Designing a minibinder against an Amycolatopsis tail assembly chaperone

A tryptophan, the only one in the target sequence, marks this site on a tail assembly chaperone from Amycolatopsis. It belongs to a helical surface of leucines, valines and isoleucines, bordered by glutamates and loops.

The target, possibly one domain of the full protein: MTNTYSLDSLKADLDKEFAPLKLEVAGEELVLRNLMRVGEKDREAVLGALKAVEALNIDEENTSPEDISVLARHIETILVIVTANGKGQKLADAVNGDVALSMRIVELWVEATQPGEAENSPA

The starting binder, 63 residues long: NKLKEVEEAYERFMDYKEKVAGKELTFFETVKYYTYKLLYQIAKIFYLEEERERERERERENN

The two are predicted to dock like this:
Amino acid sequence: MTNTYSLDSLKADLDKEFAPLKLEVAGEELVLRNLMRVGEKDREAVLGALKAVEALNIDEENTSPEDISVLARHIETILVIVTANGKGQKLADAVNGDVALSMRIVELWVEATQPGEAENSPA
Amino acid sequence: NKLKEVEEAYERFMDYKEKVAGKELTFFETVKYYTYKLLYQIAKIFYLEEERERERERERENN
């Protein structure tokens, strides 16, 4: 009995340890989920978007503004996938192709999803 | 400053790349690796486009 836990209290603990990134967008708080809290299907989609970037073989010496747009679309895809409650498109619409903004958001997101190694959570 | 952004993104990516060198990456390590790489690539292209714009301005002044 002394080790009985509620599911809600365990979820609250995980939200502290694996905190999401929260953004206020047009008066609404959008939640970009921590990777520890993302299901397998969405995790595969995130990896797919990242690996598609590798297949592009962008030539640094012959870049163009089109290359920026192509790469930024993959950032947008990741942000849409990880945004909770089906609100990814609202976030994408608000960013509206602003590459620097999307870069800043994904940077904040990946830093917020820096959990301890998956090998151990000795909490 | 776009050059500073490139330098920060480069250092962050290369530090992580060295940390995980020779390892099989977990899912989280894989996402982090490729996200840092992607951010570096974009920051670099932004910087290179800014340098090309300065070159065009100098050419306009000479024409």

All structures and binding changes here come from computational prediction, and none from laboratory measurement.

The binder's second helix supplies most of the starting interface, running from Phe27 beside target Leu35 to Arg52 beside target Thr63. From the first helix, Arg12 reaches target Glu107 and Glu111. Edits always refer to the binder, and each variant is made from and compared with the incumbent, the best design so far.

1. E8R is predicted to be beneficial. Glu8, on the first helix, has no steady target contact, whereas Arg8 forms a salt bridge with target Glu107. Binder Arg52 also gains a hydrogen bond to the backbone of target Glu60. Removing a negative charge near an acidic surface may matter as much as the new bridge. This variant becomes the incumbent.

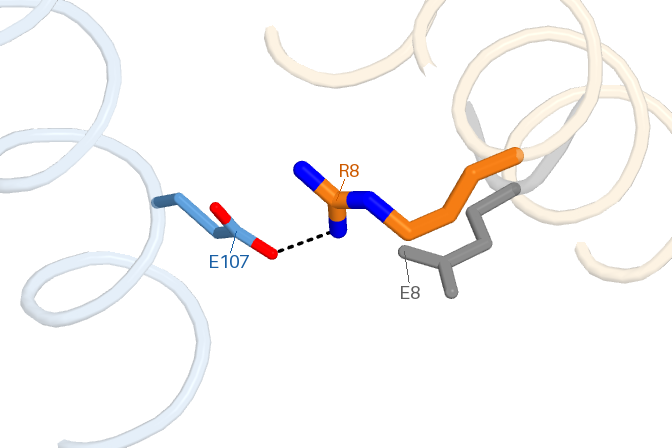
E8R beside target Glu107, with the old side chain gray, the new one orange and target residues blue. In every panel, a dashed line is a polar contact in that particular model; the text follows the consensus of the predictions, so the two can differ.

2. R12H+F28Y is predicted to be neutral. His12 offers target Glu107 a hydrogen bond in place of arginine's salt bridge and packing. Early in the second helix, Tyr28 keeps phenylalanine's contact with target Gln114 but exchanges Leu35 for Thr113 and Pro115. These trades may be minor or may cancel, and the incumbent stays.

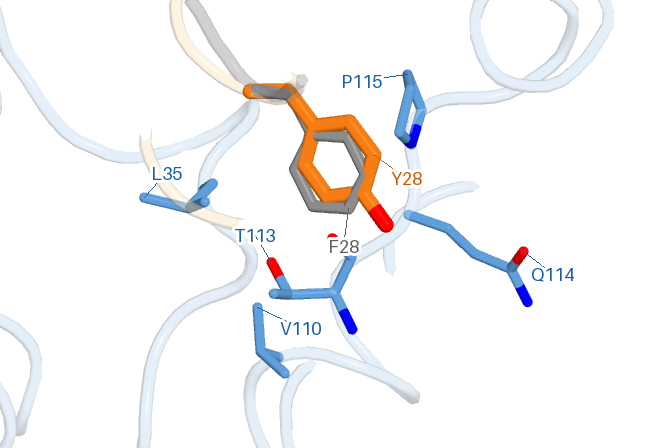
F28Y with target Leu35, Val110, Thr113, Gln114 and Pro115.

3. R12Q ranks level with the incumbent. Gln12 gives up the salt bridge, but still rests against target Glu107 and hydrogen bonds to it and to Glu111. A neutral hydrogen bond donor apparently serves these carboxylates about as well as a positive charge. The edit is not kept.

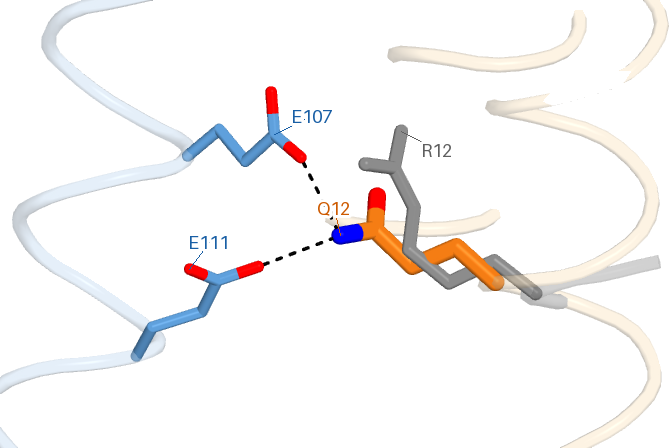
R12Q facing target Glu107 and Glu111.

4. L38D+K44I is predicted to bind far more weakly. Midway along the second helix, Leu38 sits against target Val53, Leu71 and Ile75, while Asp38 reaches only Leu50 and Val53. Ile44 loses lysine's salt bridge to target Glu60. Stripping water from a carboxylate to place it among hydrocarbons is a likely cost, although the edits are not separated. Both are dropped.

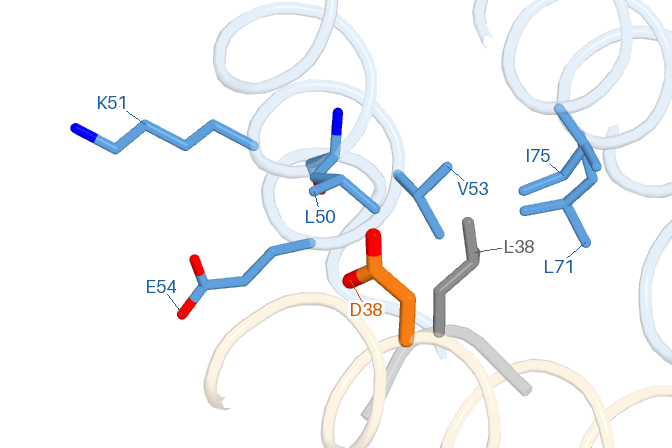
L38D among target Leu50, Val53, Leu71 and Ile75.

5. L39V+I45E is computed to be strongly unfavorable. The shorter Val39 keeps target Glu107 but no longer reaches Met103 or Val106. Glu45 loses isoleucine's contact with target Ile58 and puts a charge against Ile68, and binder Glu49 lets go of target Thr63 and Ser64. Poorer hydrophobic packing plausibly outweighs a new salt bridge from binder Glu5 to target Arg104. The incumbent stands.

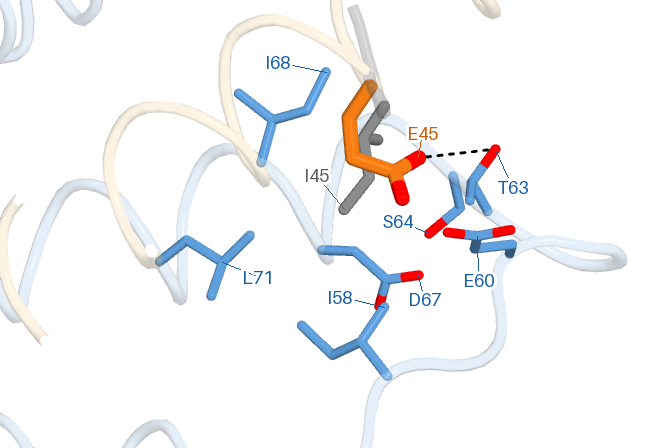
I45E near target Ile58, Glu60, Thr63 and Ile68.

6. F28L+V31Y+I45N ranks lower. Leu28 trades target Leu35 and Gln114 for Met36. The bulkier Tyr31 keeps target Trp109, loses Val46 and adds Leu47 and Pro115, while polar Asn45 leaves target Ile58 and Thr63 for Met103. The binder also shifts, breaking the salt bridges from its Arg8 and Arg12 to target Glu107. No single edit can be blamed, and none is retained.

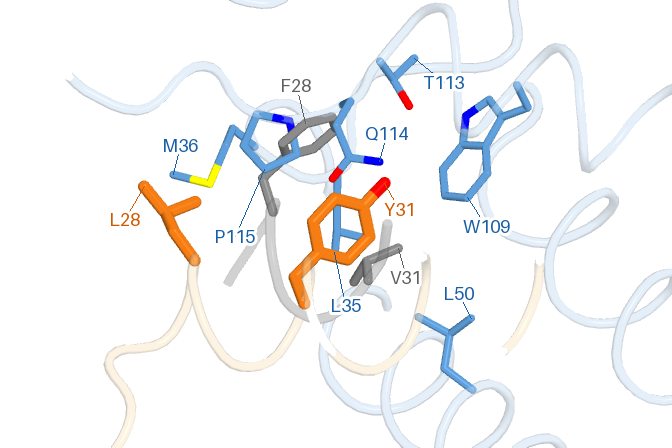
V31Y+F28L with target Leu35, Met36, Leu50, Trp109 and Pro115.

7. K44H is expected to leave affinity about unchanged. His44 still lies against Glu60 in the target's loop, with a hydrogen bond replacing lysine's salt bridge, so a full charge seems unnecessary here. Binder Arg8 loses its bridge and Glu49 its loop contacts, with no evident net cost. Lys44 stays.

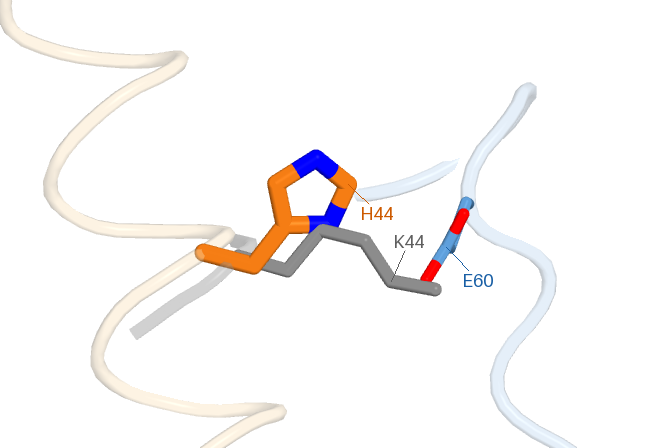
K44H next to target Glu60.

8. R8Y is predicted to be neutral. Tyr8 only grazes target Glu107, where arginine makes a salt bridge. Since losing that bridge costs little, the benefit of E8R may come mostly from removing the glutamate. The incumbent keeps Arg8.

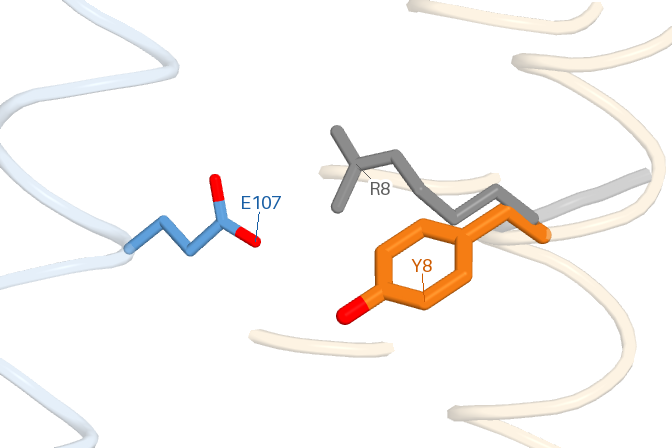
R8Y alongside target Glu107.

9. R52T is predicted to be strongly deleterious. Late in the second helix, Arg52 hydrogen bonds to target Thr63 and the backbone of Glu60. The short Thr52 makes no lasting contact, and binder Glu49 also loses target Thr63 and Ser64. This lone edit suggests that, in this background, arginine's reach helps fasten the helix to the loop. It is discarded.

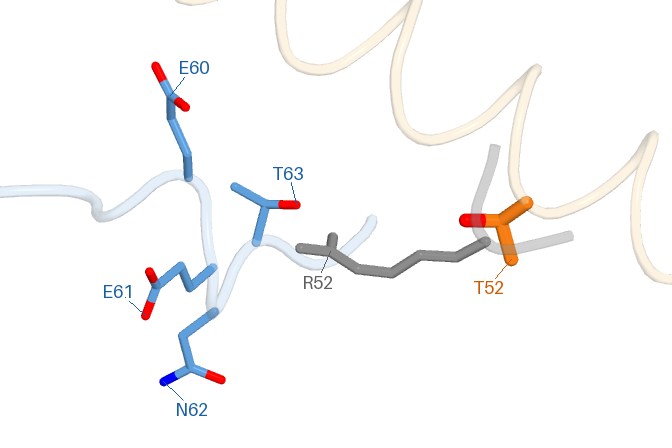
R52T by target Glu60, Glu61, Asn62 and Thr63.

10. R12K+Q41R is expected to enhance affinity. Lys12 keeps the bridge to target Glu107 and adds Glu111, despite lying near the target's positive Arg104. Where Gln41 only brushes the target, Arg41 hydrogen bonds to the backbone of Val53 and Leu56 and pairs with Glu60. Binder Ile45 and Leu48 also settle against target Glu60. Better polar anchoring on either helix could explain the gain, and both edits carry forward.

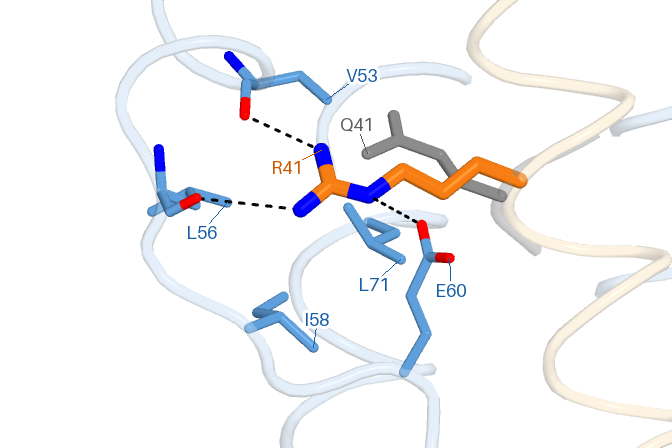
Q41R with target Val53, Leu56, Ile58, Glu60 and Leu71.

11. L38M+I42G+F46L is predicted to bind more tightly. Flexible Met38 keeps leucine's partners and adds target Leu50. Gly42 all but gives up isoleucine's packing against target Leu71 and Met103, while Leu46 keeps target Ile68 and swaps Val99 for Ala100 and Met103. Binder Arg41 now engages target Glu54. Glycine usually destabilizes a helix, but less bulk may let this face seat differently. The three edits enter the incumbent together, their separate effects unknown.

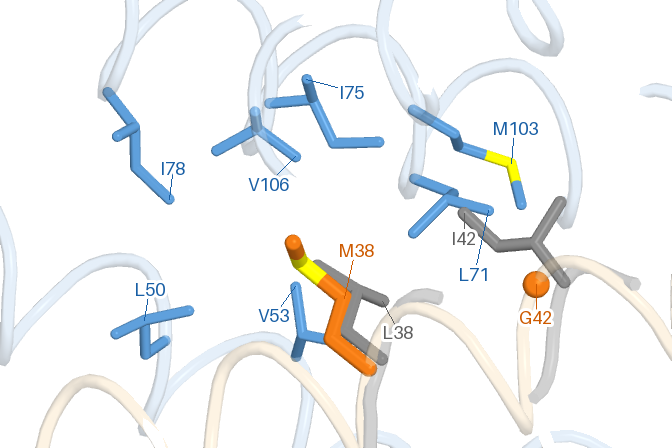
L38M+I42G amid target Leu50, Val53, Leu71, Ile75 and Met103.

12. F27Y+L48N+R52N ranks about the same. Tyr27 adds contact with target Leu35 and a hydrogen bond to the backbone of Arg43. Asn52 loses arginine's bond to the backbone of target Thr63, while Asn48 gives up packing against Thr63 and bonds to the backbone of Glu60. Losing Arg52 is tolerated here, unlike in R52T, perhaps because the new bonds compensate or because binder Arg41 now helps hold the loop. The incumbent is unchanged.

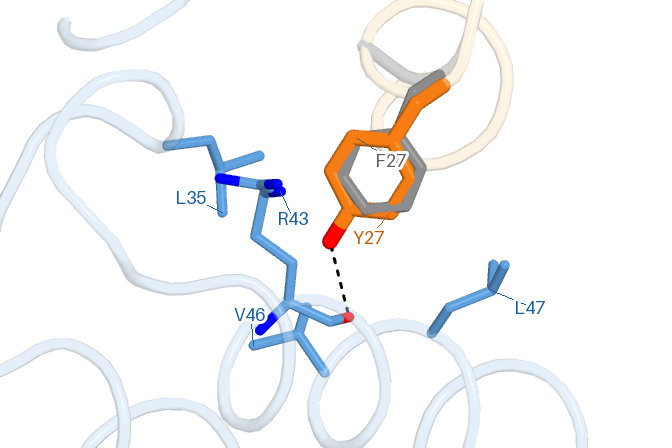
F27Y against target Leu35, Arg43, Val46 and Leu47.

13. R8K+E29Y is computed to be unfavorable. Lys8 does not maintain the bridge to target Glu107. Glu29 hardly meets the target, whereas Tyr29 leans on its Glu117 and bonds to that residue's backbone. Binder Val31 loses target Trp109. Similar losses are tolerated in earlier variants, so the contacts do not clearly explain the decline. Neither edit is kept.

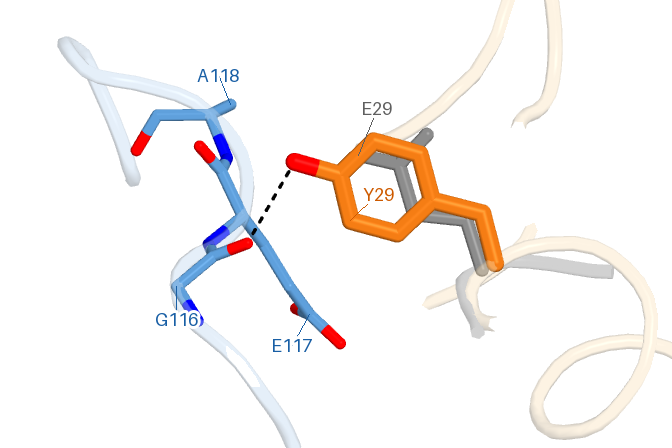
E29Y near target Gly116, Glu117 and Ala118.

14. E49L is predicted to bind about as tightly as the incumbent. Glu49 hydrogen bonds to target Thr63 and touches Ile68, while Leu49 spreads across Thr63, Ser64, Pro65 and Ile68. Broader packing seems to repay the lost bond without adding more, and Glu49 remains.

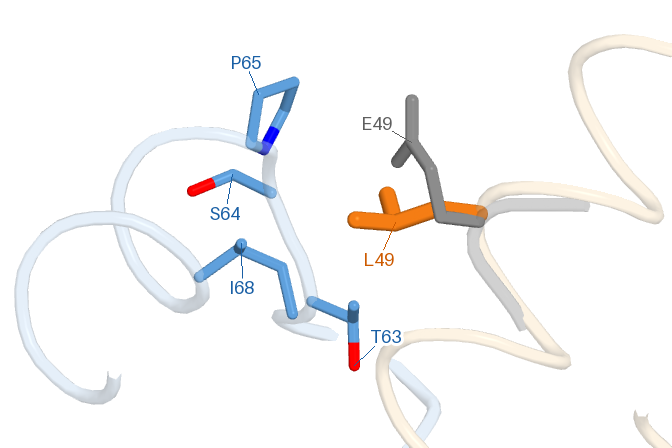
E49L with target Thr63, Ser64, Pro65 and Ile68.

15. R41K is computed to be neutral. Lys41 preserves arginine's hydrogen bonds to the backbone of target Val53, Glu54 and Leu56, losing the Glu54 salt bridge but touching Ile58. Either long, positive donor appears to suit the carbonyls where this target helix turns into a loop. Arg41 is retained.

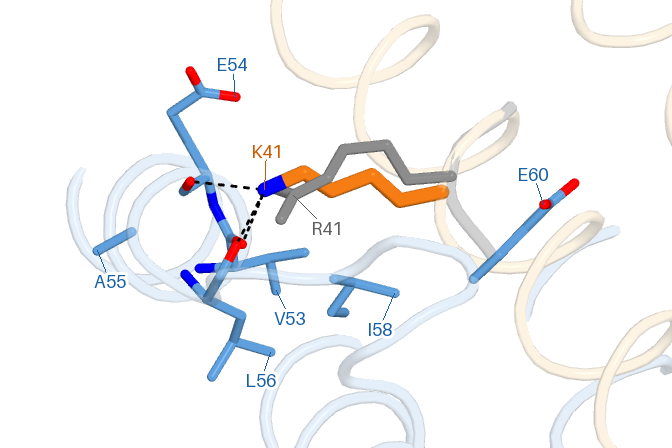
R41K beside target Val53, Glu54, Leu56 and Ile58.

16. R41Y+A43L is expected to reduce affinity. Tyr41 lies against target Val53 and Ile58 with neither arginine's backbone bonds nor its salt bridge. Leu43 packs against target Met103, which alanine scarcely reaches, while binder Leu39 loses target Val106. A rigid ring may fit position 41 poorly, or the added bulk at 43 may disturb its neighbors. The variant is set aside.

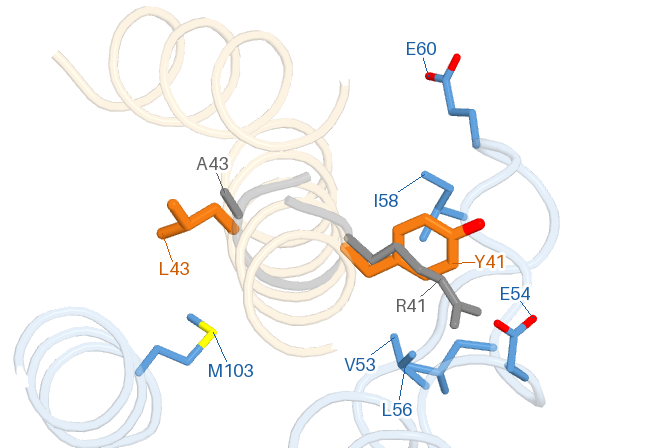
R41Y+A43L with target Val53, Glu54, Leu56, Ile58 and Met103.

17. E29D+Y36K+K37S ranks far lower. Asp29 loses only a marginal contact with target Gln114. Lys36 pairs with target Glu117, abandoning tyrosine's hydrogen bond and packing at Glu111, and Ser37 cannot replace lysine's salt bridge to target Glu54. Binder Val31 and Lys32 also lose target Trp109 and Val110, respectively. Loosening both flanks of the helix at once is a plausible cause, and the incumbent holds.

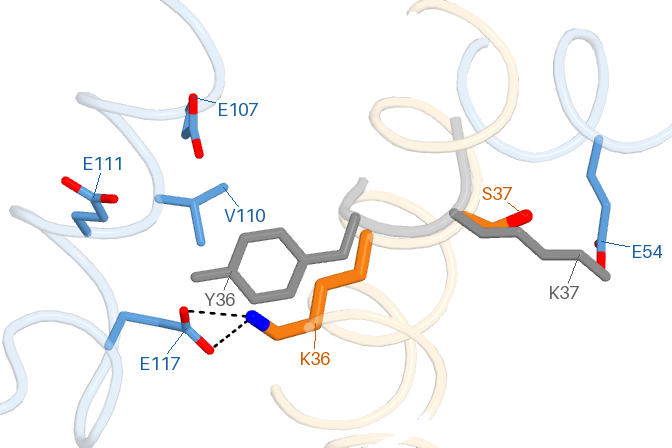
Y36K+K37S with target Glu54, Val110, Glu111 and Glu117.

18. R41Q+G42I is predicted to be neutral. Both positions revert to their starting residues. Gln41 merely rests on target Glu60, without arginine's backbone bonds, while Ile42 restores packing against target Leu71, Ile75 and Met103. Regained packing may offset lost polar contacts, so glycine itself is not shown to be an advantage. Neither reversion is adopted.

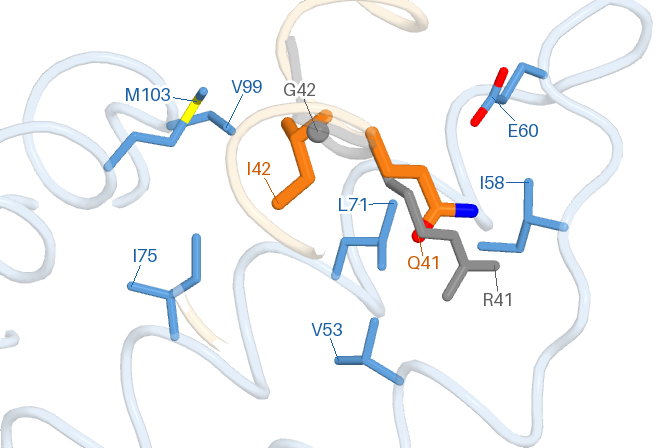
R41Q+G42I among target Val53, Glu60, Leu71, Ile75 and Met103.

The best design overall is variant 11, which carries E8R+R12K+L38M+Q41R+I42G+F46L. It ranks far higher than the start, and its interface is predicted with confidence.

Its sequence: NKLKEVERAYEKFMDYKEKVAGKELTFFETVKYYTYKMLYRGAKILYLEEERERERERERENN

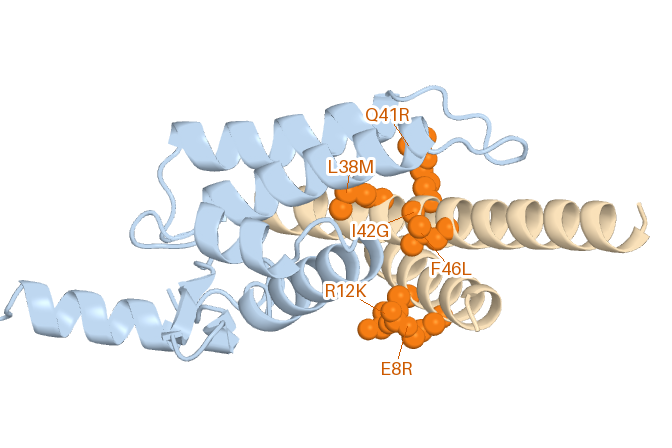
The final complex, with the target pale blue, the binder pale orange and side chains that differ from the start as orange spheres.

The predictions favor a binder helix with a continuous hydrophobic stripe. Binder Phe27, Phe28 and Val31 cover the region around target Leu35, Leu47 and Trp109. Met38 and Leu39 occupy the middle, against target Leu50, Val53, Leu71, Ile75, Met103 and Val106, and binder Ile45 and Leu46 meet target Ile68. Position 42 accommodates glycine or isoleucine in the combinations tried.

Around that stripe, they favor hydrogen bond donors and positive charges. Arginine or lysine at binder position 41 serves the target backbone from Val53 to Leu56, Tyr36 and Lys37 serve target Glu111 and Glu54, and Arg52 holds the loop at target Thr63. Binder positions 12 and 44 accept other polar donors, 49 accepts leucine, and 8 does as well with tyrosine as with arginine, both preferable to glutamate.

The largest predicted losses argue against putting acids at binder positions 38 or 45, trimming Leu39, replacing Tyr36 and Lys37 together, or shortening Arg52 without another hold on the loop. Only the last rests on a single edit, so the others are best read as warnings about the combinations in which they appear.